Researcher: The target is chemotaxis protein CheX from Pirellulaceae: MQVEYINPFIRSTLVTFDTMLGCTIKRDKLCMADQVSDKYEISGVIGLSGRAQGSVVVSLSREVAIQGAAAMLMMEPSEFDGLNEDVIDAVGEIANMVAGSAKAELEELNLSISLPNVVLGHPPDIRFPSQVKPIAVTFACPWGPMALKVGFTPVHAMI

The starting nanobody, numbered sequentially along its chain, is: QVKLEESGGGLVQAGRSLRLSCAASEHLFNLLSMGWFRQAPGKERESVAVILEIRDKTSYADSVKGRFTISRDNAKKTLYLQMNSLKPEDTAVYYCAARFYTKNGKASWGQGTQVTVSS

Computed backbone of the complex, before any changes:
């Protein structure tokens, strides 16, 4: 995947956290390595299809996920009992917004996004198609660790 | 700025029903969520029920599940709370709130309507 193709997803993540969650975040590190991390306890996974195929993964620490759900539902974080159904649904909606807003900047790829798949626990090895080289970005978030992984490759439809 | 106005509160006997309404001053563009909240004397404000704009997904406090129903009309200008099987512990000021996709993500709040449930 070309590095500039992650930029719409970075921008979408910044805007989503500001407008949906009322949280100002900043890009931190950009890297290519896949690492299993126990900092992230919940992930939203969105499939991409169209003139390209692949995945978008939004990985959140427990506190980021609970604070995000609280903001969306106008609740206090203390009203949540861990990563309950409401938090799971909120993480899915966050992932959907990140992918959807980024899709709007990639019109020439004619992308469609899947429904979000939410995965609990430390991030499993989220398998991209074998020809995909994912790019990962961490963010400085006042609520705790969070990361974005994006990997997709053009579909050769010339034939 | 959107103005929210609650109505339908009052005095009601335990076991009876009441329907709260929340009218918005204008069409709700870029709505994220709406909800009902309550504050009993000497207690902190707590959530009762919230509905997300996306797919009308609902969330309820455990204390009201199965008894209360949140809904919106098709024009999305009025929020309702149907309160069945009311208990004295449901006595509170009930507030309507709306949250929008806005910079800093702030909510708009109504002034509240009193609900009193007598034994």
């Amino acid at each position: 995947m070309q590095v500039e193709y992650i930029n719409p997803f970075i921008r979408s993540t910044l805007v989503t956290f500001d407008t949906m969650l009322g949280c100002t975040i900043k890009r931190d590190k950009l890297c290519m390595a896949d690492q299993v991390s126990d900092k992230y306890e919940i992930s939203g996974v969105i499939g991409l299809s169209g003139r390209a195929q692949g995945s978008v993964v939004v990985s959140l620490s427990r506190e980021v996920a609970i604070q995000g759900a609280a903001a969306m539902l106008m609740m206090e974080p203390s009203e949540f009992d861990g990563l309950n159904e409401d938090v799971i649904d909120a993480v899915g909606e966050i992932a959907n917004m990140v992918a959807g807003s980024a899709k709007a900047e990639l019109e020439e790829l004619n992308l469609s996004i899947s429904l979000p798949n939410v995965v609990l626990g430390h991030p499993p090895d989220i398998r991209f198609p074998s020809q995909v080289k994912p790019i990962a970005v961490t963010f400085a978030c006042p609520w705790g660790p969070m990361a974005l992984k994006v990997g997709f490759t053009p579909v050769h439809a010339m034939i | 700025q959107v103005k929210l106005e609650e109505s339908g509160g009052g005095l009601v006997q335990a076991g009876r029903s009441l329907r709260l309404s929340c009218a918005a001053s204008e069409h709700l563009f870029n709505l994220l969520s709406m909800g009902w909240f309550r504050q009993a004397p000497g207690k902190e404000r707590e959530s009762v029920a919230v509905i997300l704009e996306i797919r009308d997904k609902t969330s309820y406090a455990d204390s009201v599940k199965g008894r209360f129903t949140i809904s919106r009309d098709n024009a999305k200008k009025t929020l309702y709370l149907q309160m069945n099987s009311l208990k004295p512990e449901d006595t509170a000021v009930y507030y309507c709130a709306a949250r929008f996709y806005t910079k800093n993500g702030k909510a708009s709040w109504g002034q509240g309507t009193q609900v009193t449930v007598s034994s």

Modeller: All structures and binding effects here are model predictions, so experiments might show something different.

Researcher: Does predicted binding get worse or better with p.Ile54Ala?

Modeller: Much worse, most likely. The binder's Ile54, in CDR2, rests against the target's Glu93, and with alanine the model finds no reliable binding pose. Shortening the side chain probably removes nonpolar surface that helps seat this loop.

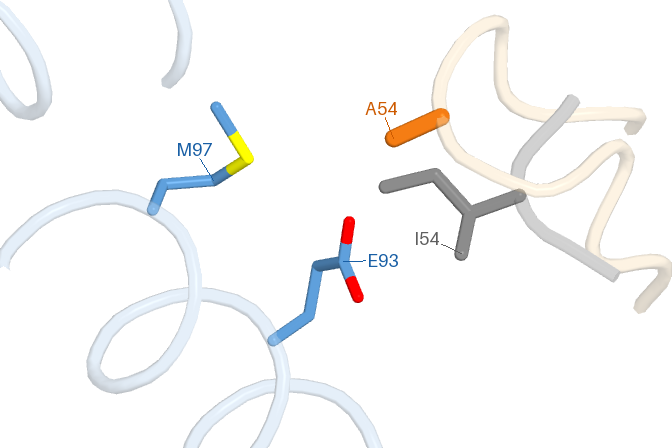
The p.Ile54Ala replacement near target Glu93 and Met97, with the old side chain gray, the new one orange and target residues blue. These views use one predicted model apiece and draw its polar contacts as dashes; the description keeps to bonds found in a majority of the models.

Researcher: Does p.Leu32Tyr gain or lose affinity compared with the starting design?

Modeller: It is predicted to lose a great deal. Leu32 in CDR1 lies against the target's Met20, a natural hydrophobic pairing. The tyrosine design has no dependable placement, perhaps because a rigid, polar-tipped ring is too large for that space.

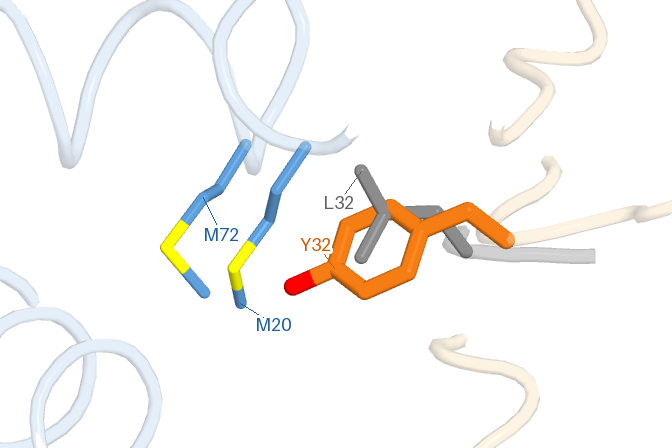
The p.Leu32Tyr replacement beside target Met20 and Met72.

Researcher: Should p.Arg99Val bind worse than the starting design?

Modeller: Yes, far worse in the prediction. Arg99 in CDR3 hydrogen-bonds to the backbone of target Met20 and Ala71 and leans on Met74. With valine, no convincing complex forms. A short hydrocarbon side chain cannot donate those bonds, which plausibly explains the loss.

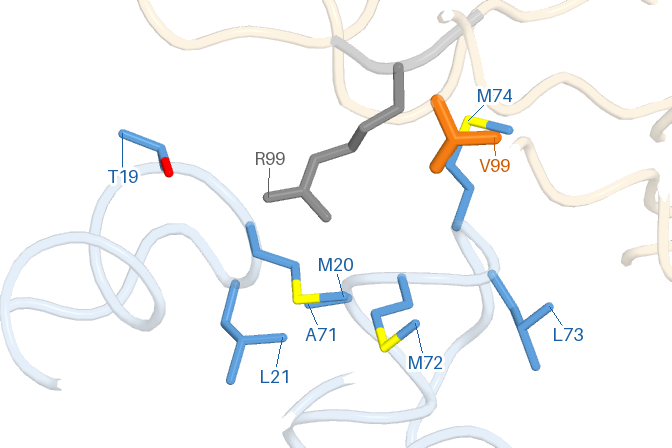
The p.Arg99Val design laid onto the earlier pose, with target Met20, Ala71 and Met74.

Researcher: What do p.Arg99Lys and p.Asn104Gly together do to binding?

Modeller: They are predicted to impair it severely, leaving the pose uncertain. Lysine keeps the positive charge but lacks arginine's broad guanidinium group, so it may not bridge target Met20 and Ala71. Asn104, also in CDR3, bonds to target Asp18 through its backbone, which glycine retains. That makes lysine the likelier cause, though this pair cannot settle it.

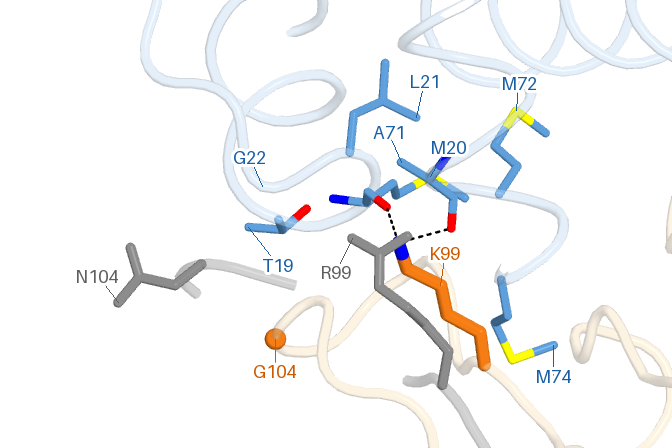
The p.Arg99Lys and p.Asn104Gly replacements, with target Met20, Ala71 and Met74.

Researcher: Would p.Ser33Asn with p.Val50Met make the binder better?

Modeller: Probably not; it looks far worse. Ser33 in CDR1 hydrogen-bonds to the backbone of target Met72, while Val50 in CDR2 touches neighbouring Leu73. The new design has no trustworthy pose. Both replacements add bulk against the same stretch of target, so either might crowd it.

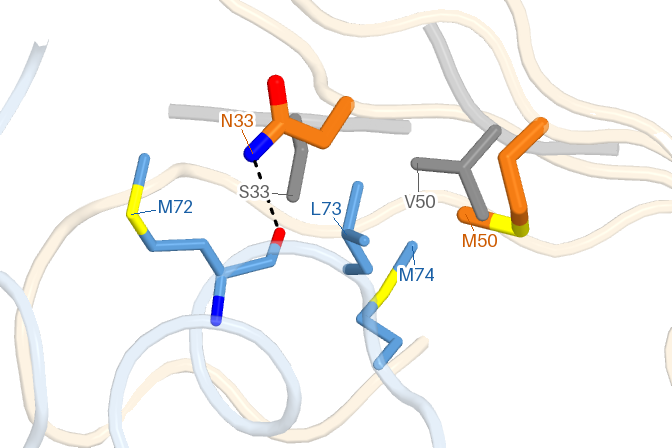
The p.Ser33Asn and p.Val50Met replacements beside target Met72, Leu73 and Met74.

Researcher: Is predicted binding better or worse with p.Leu32Ile and p.Arg99Ser?

Modeller: Much worse, most likely, and the binder sits differently. Ile32 leaves target Met20 and only grazes Glu93 and Asn96. Ser99 brushes target Met97 instead of holding Met20, Ala71 and Met74. Losing arginine could be enough to explain this, so isoleucine's own effect is unclear.

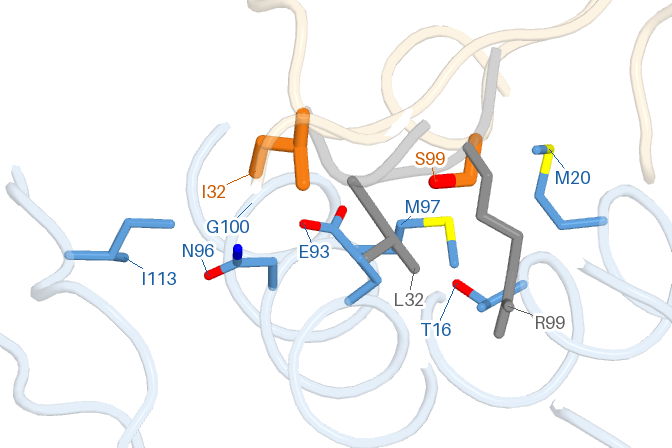
The p.Leu32Ile and p.Arg99Ser replacements, with the old binder laid onto the new pose near target Met20, Glu93, Asn96 and Met97.

Researcher: Is affinity gained or lost with p.Ser59Ala and p.Gly105Val?

Modeller: The model predicts a large loss. In CDR2, Ser59's hydrogen bond to target Asp86 gives way to an alanine contact with Leu73. In CDR3, Val105 presses on target Thr19, Met20 and Gly22, where glycine made little contact. Framework Ser47 gains target Met75, but Ser33 and Arg99 lose their bonds to the backbone of Met72 and Met20, respectively. The added packing apparently cannot repay the lost hydrogen bonds, though neither replacement can be blamed alone.

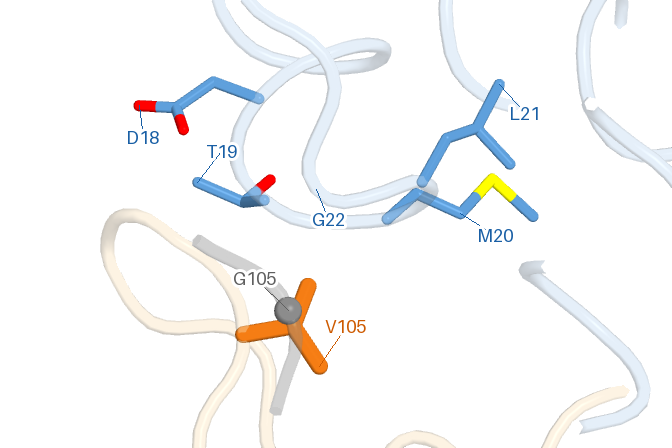
The p.Gly105Val replacement beside target Thr19, Met20 and Gly22.

Researcher: Should we expect p.Leu52Phe to bind worse than the starting design?

Modeller: Yes, much worse. Leu52 in CDR2 nestles against the target's Leu73, and with phenylalanine the model cannot place the binder reliably. Both residues are hydrophobic, so the trouble is probably the ring's size and flat shape.

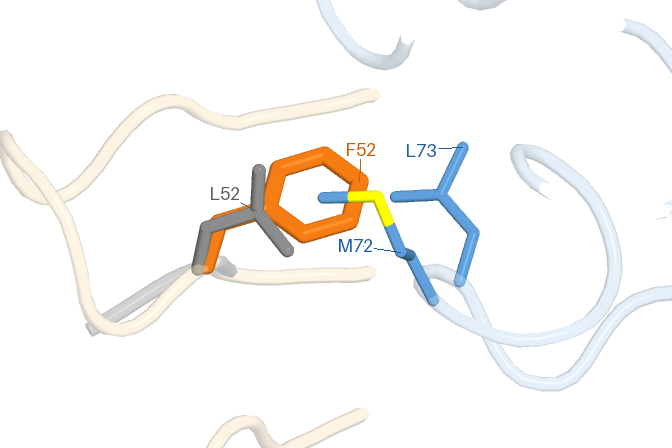
The p.Leu52Phe design laid onto the earlier pose, with target Met72 and Leu73.

Researcher: How does p.Phe100Ile affect binding?

Modeller: It is predicted to impair it greatly. Phe100 in CDR3 only skims target Thr19, yet isoleucine leaves no credible pose. The contacts do not explain this; the ring may support the loop's shape.

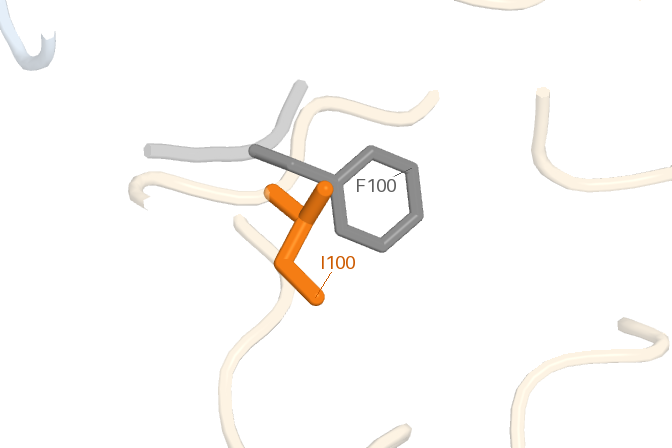
The p.Phe100Ile design laid onto the earlier pose, with no target residue close enough to draw.

Researcher: Would p.Arg55Leu, p.Tyr101Phe and p.Asn104Gly make a better binder?

Modeller: Probably, yes; predicted binding improves, and this becomes the current lead. In CDR2, Arg55's salt bridge with target Glu93 is traded for leucine packing against Asp89 and Glu93. In CDR3, Phe101 keeps tyrosine's contacts with target Met20 and Met97 but not Thr19, and Gly104 preserves the backbone bond to Asp18. Ser47 also picks up target Met75.

Exposed salt bridges often contribute little, and phenylalanine suits methionine neighbours, but the credit cannot be divided. Glycine's presence here does strengthen the suspicion against Lys99 earlier.

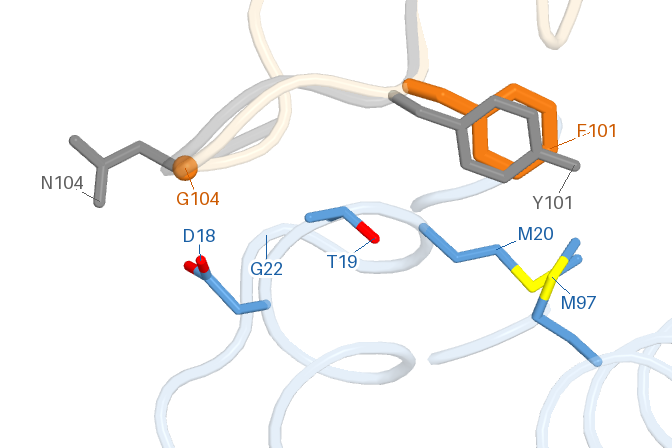
The p.Tyr101Phe and p.Asn104Gly replacements near target Asp18, Met20 and Met97.

Researcher: On that lead, does binding get better or worse with p.Ala97Met, p.Arg99Trp and p.Gly104Lys?

Modeller: Far worse, most likely. In the lead's CDR3, Ala97 and Arg99 both touch target Met74, Arg99 bonds to the Met20 backbone, and Gly104 bonds to Asp18. The new design finds no secure pose. Crowding around Met74 and the loss of arginine are both plausible causes, but they cannot be separated from the lysine's effect.

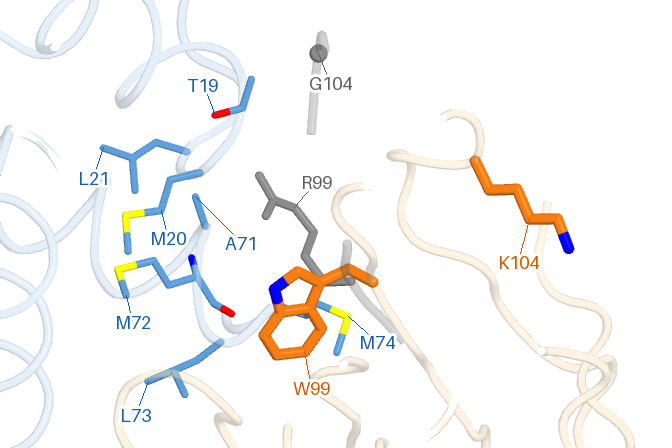
The p.Arg99Trp and p.Gly104Lys replacements laid onto the earlier pose, with target Met20, Ala71 and Met74.

Researcher: Does p.Glu53Ile gain or lose affinity against the current lead?

Modeller: It gains predicted affinity and is carried forward as the current lead. Glu53 in CDR2 has no steady target contact, and isoleucine only brushes Glu93, so the benefit seems indirect. Binder Leu52 now touches target Glu93, while Leu55 makes a backbone hydrogen bond to it and shifts from Asp89 to Asn96. The Lys57 salt bridge to target Asp89 and the Ser47 bond to Glu79 are lost. Removing a negative charge near this acidic helix may let the loop settle more favorably.

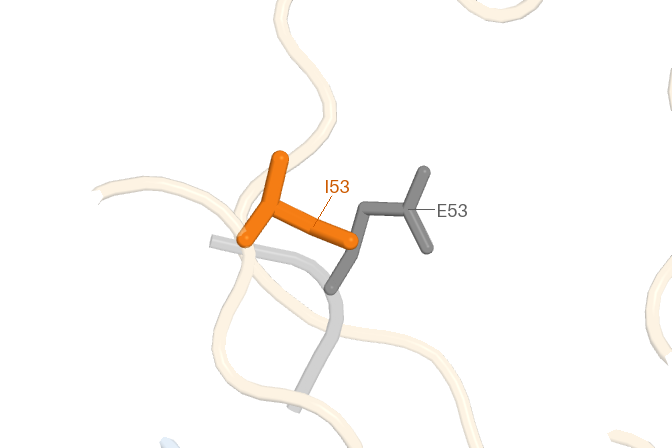
The p.Glu53Ile replacement, with no target residue close enough to draw.

Researcher: Should p.Lys57Arg with p.Arg99Thr bind worse than the current lead?

Modeller: Yes, far worse by prediction. Arg57 in CDR2 rests on target Asp89 just as lysine does. Thr99 keeps target Met74 but loses the contact with Ala71 and both backbone hydrogen bonds, and Gly104 lets go of Asp18. Threonine is the likelier cause, presumably being too short to anchor CDR3.

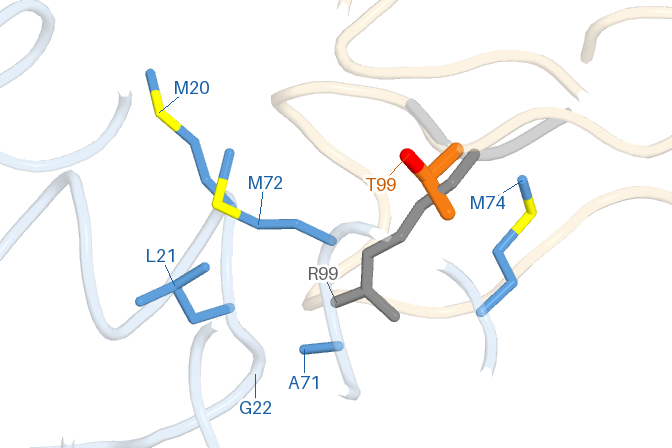
The p.Arg99Thr replacement near target Met20, Ala71 and Met74.

Researcher: What does p.Gly105Tyr do to binding?

Modeller: It leaves predicted binding about unchanged, so the lead stays. Glycine lies loosely by target Asp18, Thr19 and Gly22, whereas tyrosine reaches Ala71. Meanwhile binder Arg99 stops packing on Ala71, and Ala107 loses target Met74. There seems to be room for a ring, but its gain may be cancelled by those losses.

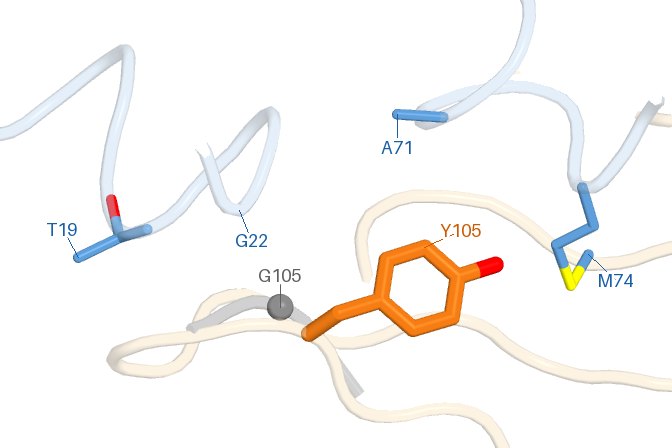
The p.Gly105Tyr replacement near target Thr19, Gly22, Ala71 and Met74.

Researcher: Would p.Leu32Val with p.Lys103Pro improve the binder?

Modeller: Probably, yes; with better predicted binding, it becomes the current lead. Val32 keeps leucine's contacts with target Met20 and Met72, and Pro103 in CDR3, like lysine, hardly meets Asp18 and Thr19. The differences lie elsewhere: Leu52 reaches target Ala90, Ile54 makes a backbone bond to Glu93, and Arg99 adds one to the Leu21 backbone, although Ala107 loses contact with Met74. Valine may allow a closer fit, or proline may stiffen CDR3; neither is isolated.

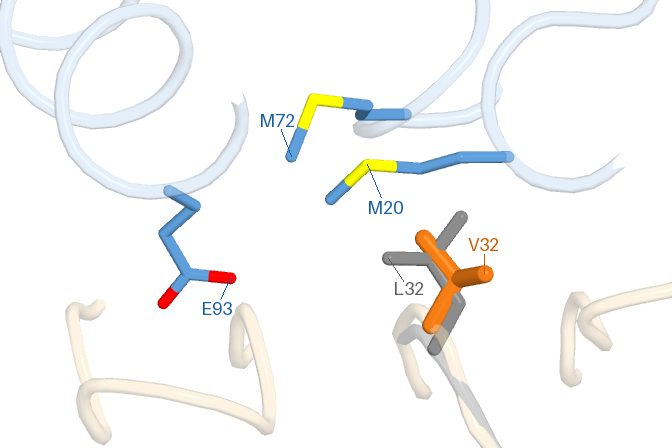
The p.Leu32Val replacement near target Met20, Met72 and Glu93.

Researcher: Does binding get worse or better with p.Phe101Val?

Modeller: Most likely neither, and the lead is kept. Phe101 covers target Thr19, Met20 and Met97, while valine touches only Thr19. Binder Leu52 also loses target Ala90, and Ile54 loses Met97. The reduced contact does not explain the even result, which suggests the ring is dispensable here.

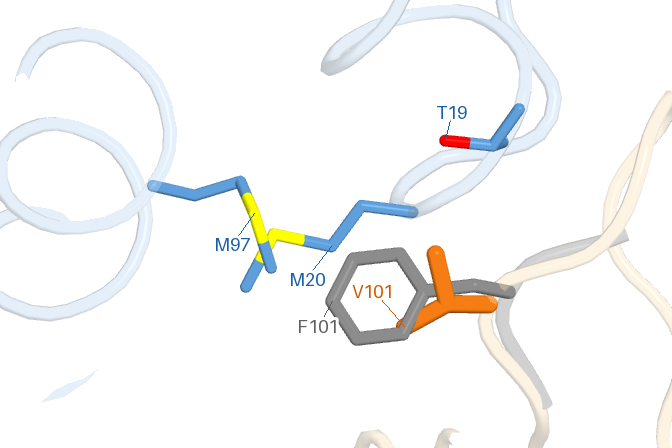
The p.Phe101Val replacement beside target Thr19, Met20 and Met97.

Researcher: Is affinity gained or lost with p.Lys57Arg alone?

Modeller: Neither; predicted affinity is about the same, so the lead stands. Both long, basic side chains lie against target Asp89. Binder Ile54 gains packing on Glu93, while Arg99 loses it on Met72. This tolerance points to Thr99 as the problem in the earlier pair.

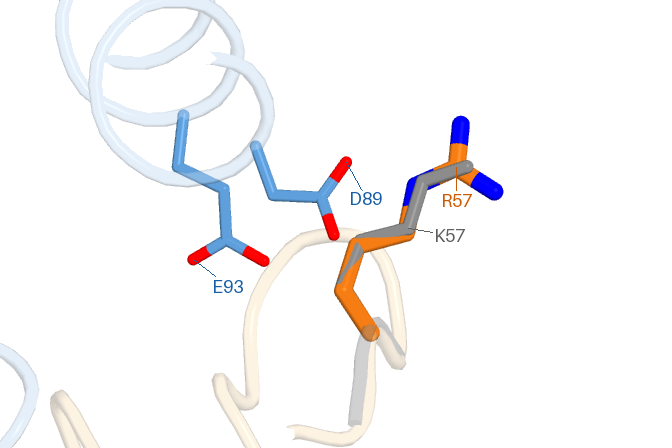
The p.Lys57Arg replacement beside target Asp89 and Glu93.

Researcher: Which design is best overall?

Modeller: The one carrying p.Leu32Val, p.Glu53Ile, p.Arg55Leu, p.Tyr101Phe, p.Lys103Pro and p.Asn104Gly. It is predicted to bind far better than the start, with a confidently modelled interface. Its sequence is: QVKLEESGGGLVQAGRSLRLSCAASEHLFNLVSMGWFRQAPGKERESVAVILIILDKTSYADSVKGRFTISRDNAKKTLYLQMNSLKPEDTAVYYCAARFFTPGGKASWGQGTQVTVSS

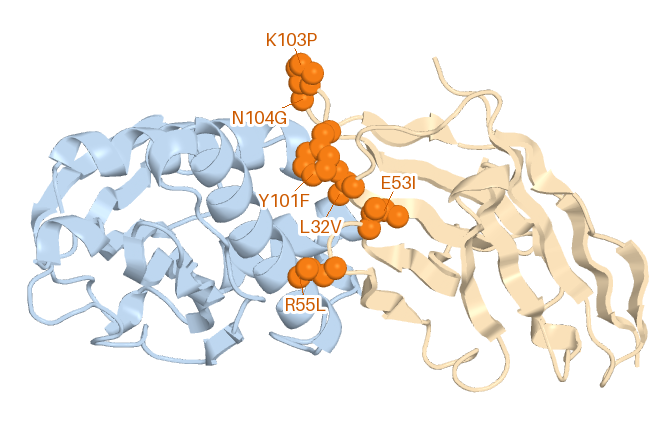
The final complex, with the target pale blue, the binder pale orange and side chains that differ from the start shown as orange spheres.

Researcher: What does this target want from a binder?

Modeller: The predictions favor arginine at binder position 99, bonding to the backbone of target Met20, Leu21 and Ala71 and lying against Met72 and Met74. Every design without it fares far worse. The best design also keeps Ser33 bonded to the target's Met72 backbone, Ser59 to Asp86, and the backbones of Thr102 and Gly104 to Thr19 and Asp18.

Around those anchors, they favor closely fitting nonpolar side chains: Val32 against target Met20 and Met72, Val50 and Leu52 against Leu73, and Phe37 and Ala97 against Met74. Near target Glu93, they favor aliphatic residues at binder positions 53 to 55, with backbone hydrogen bonds and no need for the original salt bridges. Positions 57, 101 and 105 allow some variation.

The predictions argue against aromatic rings at 32 or 52, trimming Ile54 to alanine, swapping Phe100 for isoleucine, and adding contacts at the expense of the anchoring hydrogen bonds.